User: The target is a DUF2188 domain-containing protein from Micrococcaceae: MPPSGPVPPDLERVLRWEDSGGGWRVARIGGGSLTLSLVTCDGGEEMGVLTSTDPSLIAHVAGRSRHP

The starting minibinder is: SLSEKEIAEKGREIVSILEEEIEKIKKRTKSKKKINLAIAFRNFIRDEFGKRSKQKKTKKQQKAIIRYLKKAFPKISSARQNRIISLLELIWAQ

Here is the predicted structure of the unmutated complex.
């Protein structure tokens, strides 16, 4: 899957997930690394995790423990 | 056991089924919530079998994915639902 435009792949995935109503919770953040729990929007059930060192994704989630 | 190519092919089959079912949902309802729920699942599956799908799923995560499938596609035929679940379970067994 090639990147489309300038958005980094990890950030693109999270933005796409958010745009279609998906949620997330920060499981761990620190040391230049982020682990997000990808959760269902209506039950908060974890379907997977995304581990990333992408600074733009880290900045995107900064200051929040979850979305929404 | 399945090769990476075979896993990708099975993922593409799932996505193809979901895309057809999303079009049926769009024809049945104007509810953005219902449409977005279905799109989110399709995107999750597509990304799962892309560059980030190397992590093994726990049994709890597998059950959550199956529940989400049933919620997002409540009118999908039993045959199509069973096909998707069988493909997922085969992939998860790798």

Reply: The structures and binding effects are model predictions, so experiments might show something different.

User: What does Ile39→Leu + Lys57→Tyr + Ala64→Lys do to the binder?

Reply: Predicted affinity is far lower than for the start, which remains the template. Originally, Ile39 grazes target Ser20, Lys57 hydrogen-bonds to the backbone of target Met47, and Ala64 rests against target Glu45. The mutant cannot be placed reliably. Lysine may crowd position 64, but no substitution can be singled out.

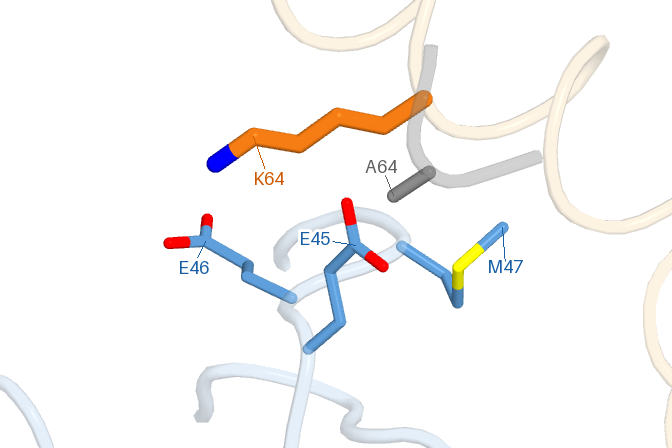
Ala64→Lys is shown near target Glu45, Glu46 and Met47, with the old side chain gray, the new one orange and target residues blue. Each close-up shows one of several predicted models, with close polar atoms joined by dashes; the text counts only contacts that most of the models share.

User: What about Glu48→Tyr?

Reply: It gives a predicted loss. Glu48, in the binder's second helix, lightly contacts target Arg13, and the mutant's placement is uncertain. An acid probably suits that positive neighbor better than an aromatic ring.

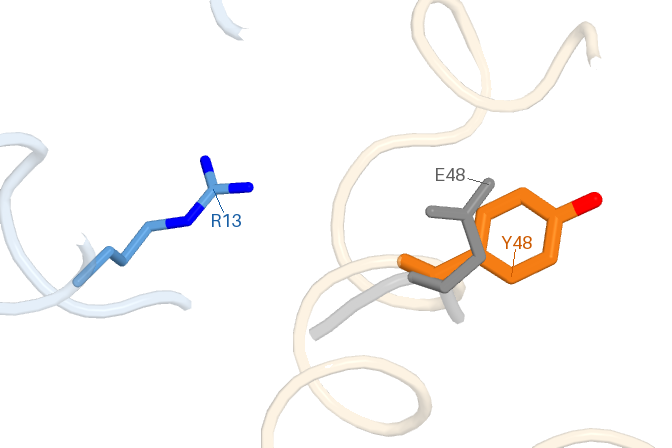
Glu48→Tyr is shown beside target Arg13.

User: And Tyr68→Ile?

Reply: This mutant is far inferior by the score. Tyr68, in the third helix, lies against target Trp17 and Met47, whereas isoleucine yields no dependable binding arrangement. A shorter, branched side chain probably cannot cover the same surface.

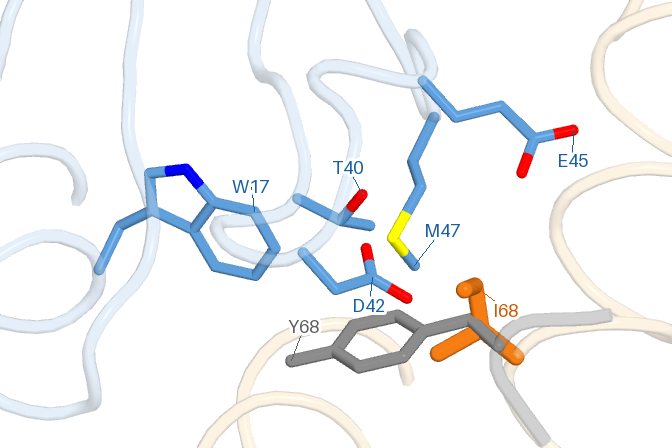
Tyr68→Ile appears with target Trp17, Thr40 and Met47.

User: How does Lys57→His fare?

Reply: Predicted affinity is higher, and this becomes the template. The loop lysine's hydrogen bond to target Met47 gives way to light histidine contacts with target Met47 and Gly48, while binder Tyr68 loses its packing against target Trp17. These changes do not explain the improvement.

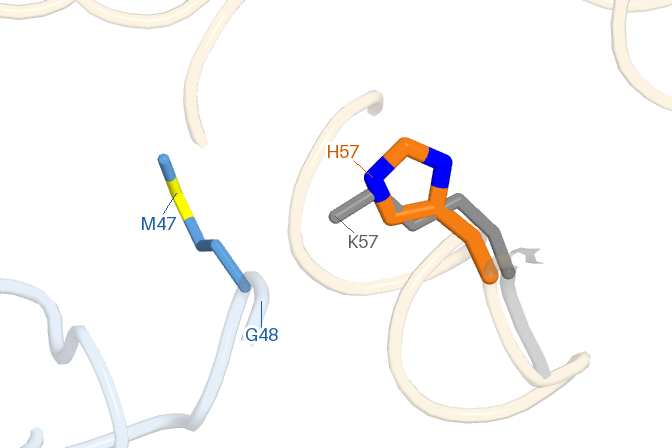
Lys57→His is shown near target Met47 and Gly48.

User: What about Leu37→Tyr + Ala40→His + Gln61→Tyr?

Reply: The predicted loss is large. In the template, Leu37 brushes target Ser20, Ala40 nestles against target Trp17 and Ser20, and Gln61 meets target Glu46 and Met47, hydrogen-bonding to the former. The mutant has no reliable placement, perhaps because the added rings crowd the interface.

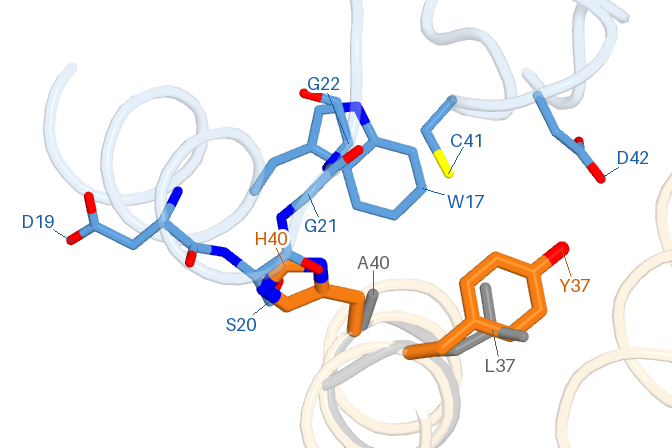
Ala40→His + Leu37→Tyr is overlaid on the template's pose near target Trp17, Ser20 and Asp42.

User: And Phe44→Lys?

Reply: Predicted affinity is much lower. Phe44, in the second helix, presses against target Trp17 and Met47, and the complex is uncertain with lysine there. Burying a charge in this nonpolar patch is probably costly.

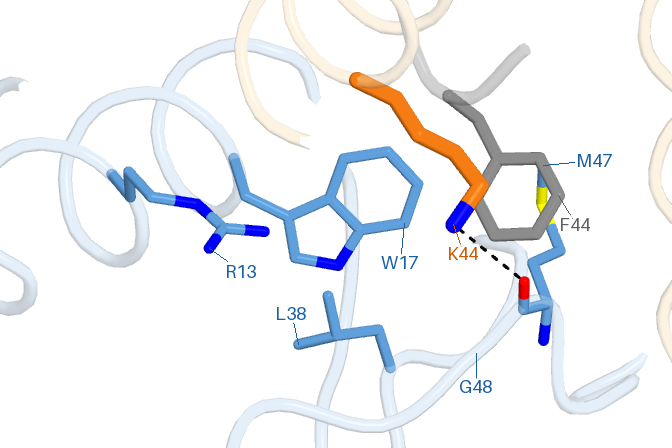
Phe44→Lys appears with target Trp17, Leu38 and Met47.

User: What does Phe44→Gly do?

Reply: It also brings a large predicted loss. The ring that meets target Trp17 and Met47 is gone, and no convincing complex emerges. Glycine may loosen the helix too, but both substitutions at this position point to a need for hydrophobic bulk.

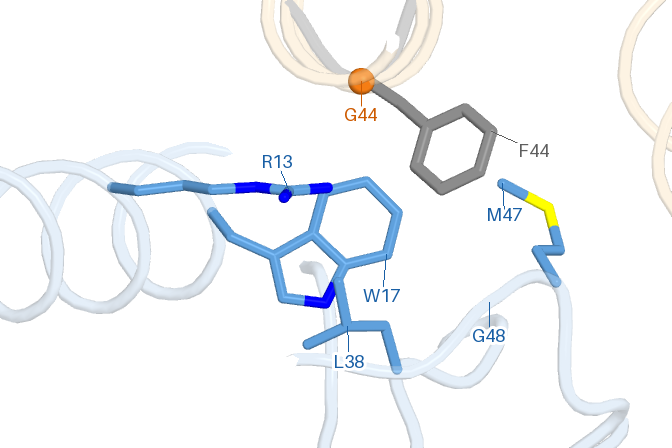
Phe44→Gly is overlaid on the template's pose near target Trp17, Leu38 and Met47.

User: How about Phe41→Leu?

Reply: This mutant is superior by the score and becomes the template, retaining His57. Phe41, in the second helix, has no persistent target contact, while leucine just reaches target Met47. Binder Asn43 also loses its packing against target Arg16. Leucine may help the helices settle, though the contacts offer little explanation.

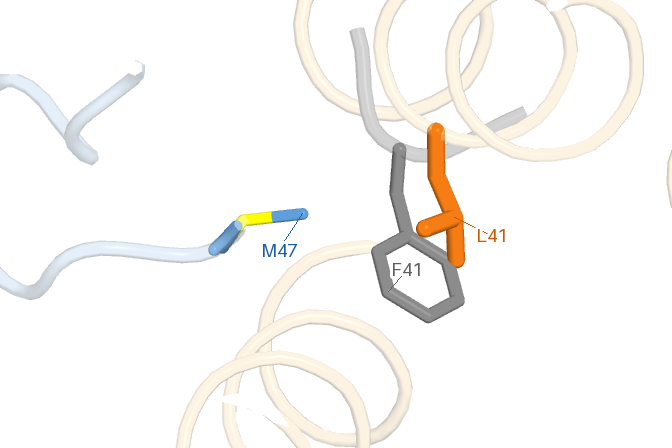
Phe41→Leu is shown near target Met47.

User: And Leu37→Val + Arg46→Leu + Arg67→Glu?

Reply: Predicted affinity is lower. Position 37 still grazes target Ser20, Leu46 removes a positive charge near target Arg16, and binder Asn43 regains its packing there. However, Glu67 gives up arginine's packing and salt bridge with target Glu45, and binder Lys71 loses its bridge to target Asp42. The lost charge pairs plausibly outweigh the relieved repulsion.

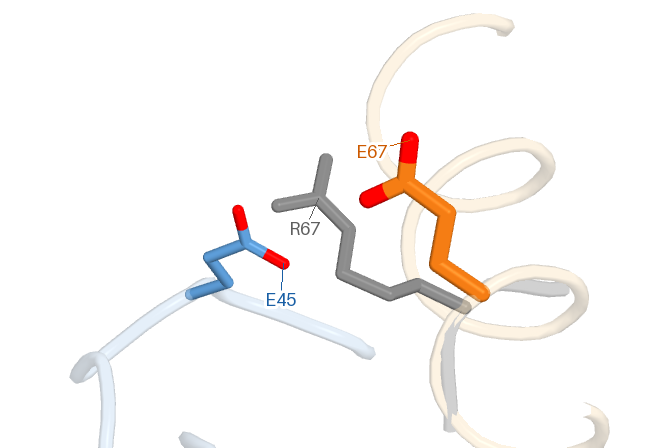
Arg67→Glu is shown with target Glu45.

User: What happens with Gln55→Met + Ala64→Leu + Tyr68→Phe?

Reply: The result is far inferior by the score. In the template, loop residue Gln55 hydrogen-bonds to the backbone of target Val49, Ala64 meets target Glu45, and Tyr68 lies against target Thr40 and Met47. The mutant's position is unresolved, so lost polar groups and added bulk at 64 are both possible causes.

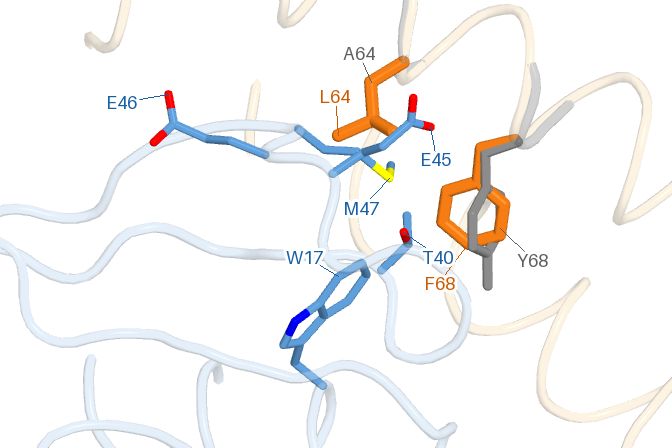
Ala64→Leu + Tyr68→Phe is overlaid on the template's pose near target Thr40, Glu45 and Met47.

User: What about Ala64→Met alone?

Reply: It causes a large predicted loss. Methionine keeps alanine's contact with target Glu45, but binder Gln61 no longer packs against target Glu46. Together with the mutants carrying lysine or leucine here, this suggests that the third helix needs a small residue at 64 to sit close.

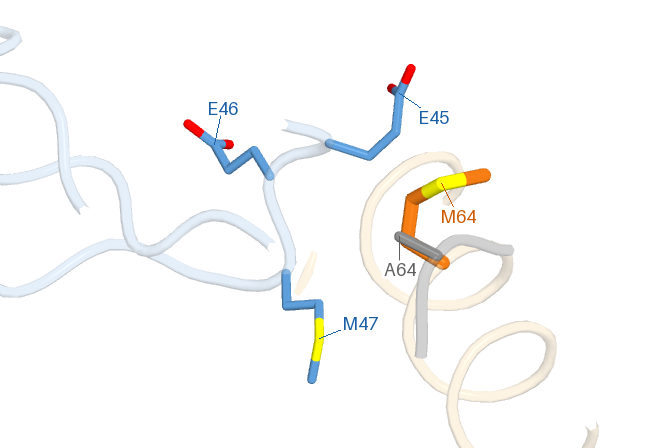
Ala64→Met appears with target Glu45, Glu46 and Met47.

User: And Asn43→Asp + Arg52→Gly + Tyr68→Phe?

Reply: This combination is inferior by the score. Asp43 turns a light contact with target Arg16 into a salt bridge, but Gly52 drops a glancing contact with target Val7, and Phe68 keeps target Met47 while losing Thr40. The tyrosine hydroxyl may matter, although its effect is not isolated.

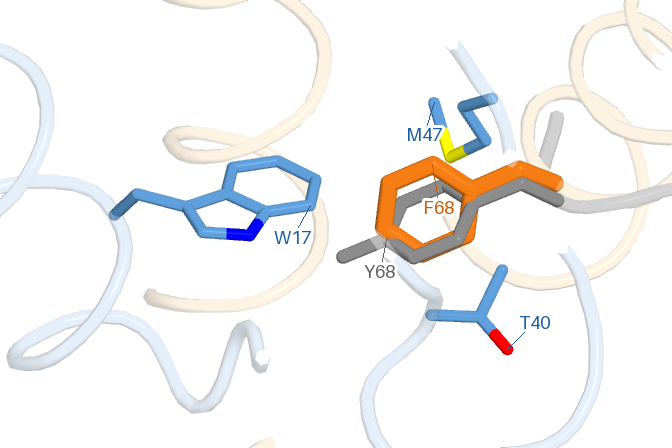
Tyr68→Phe is shown with target Trp17, Thr40 and Met47.

User: How does Lys60→Gly fare?

Reply: Predicted affinity is about the same, so the template stays. Lys60, in the third helix, only skims target Glu46, and glycine makes no lasting target contact. That interaction seems dispensable.

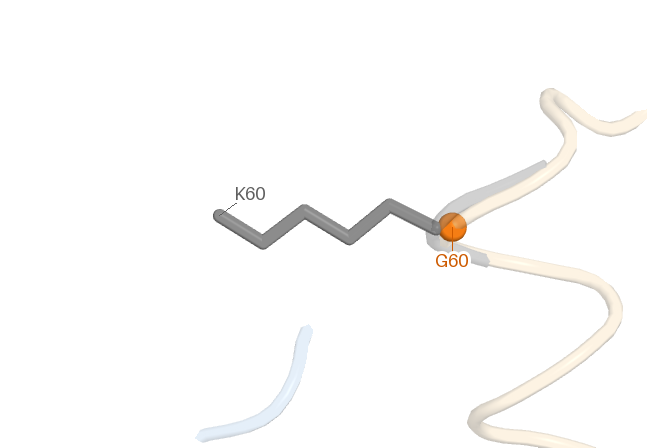
Lys60→Gly is shown with no target residue close enough to draw.

User: And Lys51→Ala?

Reply: It is roughly level by the score and is not carried forward. Alanine loses the loop lysine's faint contact with target Val7, which apparently contributes little.

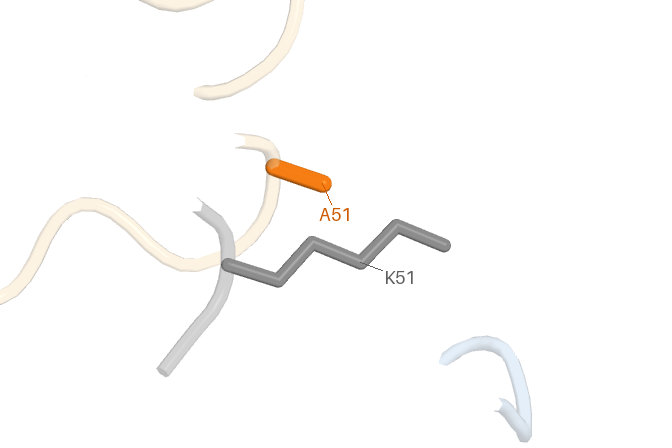
Lys51→Ala is shown with the old binder overlaid on the new pose and no target residue close enough to draw.

User: What about Leu37→Arg + Arg52→Gly + Leu90→Lys?

Reply: There is a predicted gain, and all three enter the template. Where Leu37 only brushes target Ser20, Arg37 forms a salt bridge with target Asp42. Gly52 gives up the loop's slight contact with target Val7, and position 90, in the fourth helix, has no stable target contact either way. The new bridge is a plausible cause, but the three effects cannot be separated.

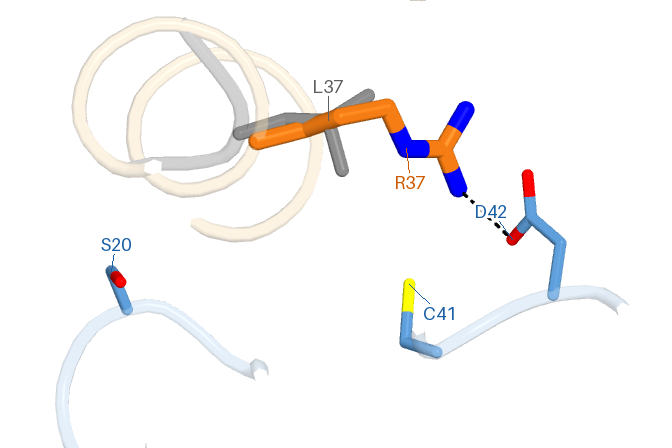
Leu37→Arg appears with target Ser20, Cys41 and Asp42.

User: What does Gln61→Tyr do alone?

Reply: Predicted affinity is far lower. Tyrosine keeps glutamine's hydrogen bond to target Glu46 and its packing against target Glu46 and Met47, and extends to Gly48 and Val49. Binder Phe44 also gains contact with target Leu38, and binder Lys60 forms a salt bridge with target Glu46. The contacts do not explain this result, and a more extensive interface need not be a better one.

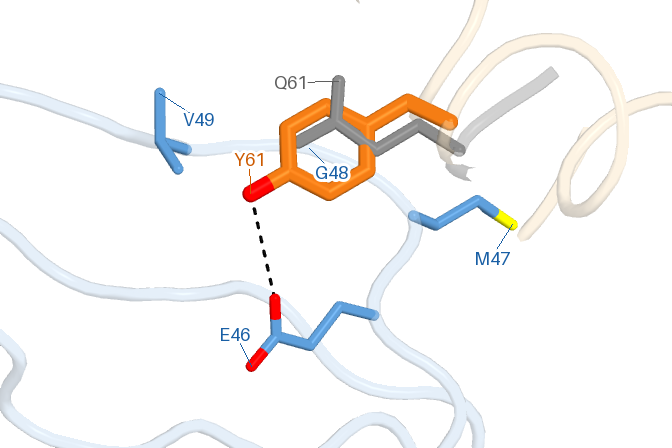
Gln61→Tyr is shown with target Glu46, Met47, Gly48 and Val49.

User: Which design is best overall?

Reply: The one carrying Leu37→Arg + Phe41→Leu + Arg52→Gly + Lys57→His + Leu90→Lys. Its predicted affinity is far higher than the start's, and its interface is modelled with confidence. Its sequence is: SLSEKEIAEKGREIVSILEEEIEKIKKRTKSKKKINRAIALRNFIRDEFGKGSKQKHTKKQQKAIIRYLKKAFPKISSARQNRIISLLEKIWAQ

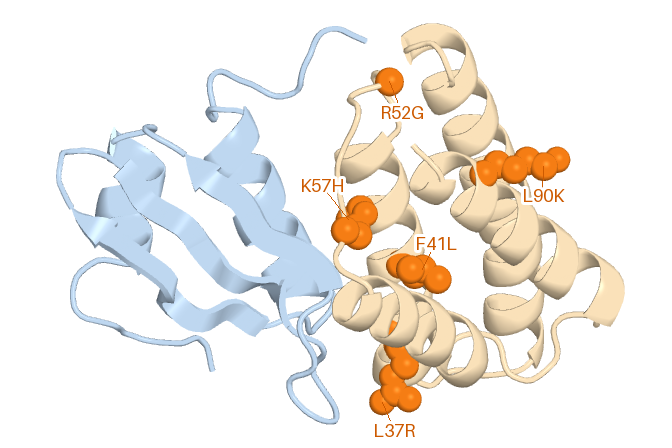
The whole complex shows the target in pale blue and the binder in pale orange, with side chains that differ from the start as orange spheres.

User: What does this target want from a binder?

Reply: The predictions favor a hydrophobic center over target Trp17 and Met47, supplied by binder Ala40, Phe44, Ile65 and Tyr68, with the rings at 44 and 68 preserved. Beside it, they favor a small Ala64 against target Glu45 and a hydrogen-bonding Gln61 at target Glu46. Binder Leu41 and His57 are preferred for less obvious reasons.

Around that center, the best design pairs opposite charges: binder Asp47 and Glu48 with target Arg13, binder Arg37 with target Asp42, and binder Arg67 with target Glu45. The binder's lysines at 51 and 60 appear expendable. The predictions disfavor bulk at 64, tyrosine at 48 or 61, lysine or glycine at 44, isoleucine at 68 and, less certainly, an acid at 67.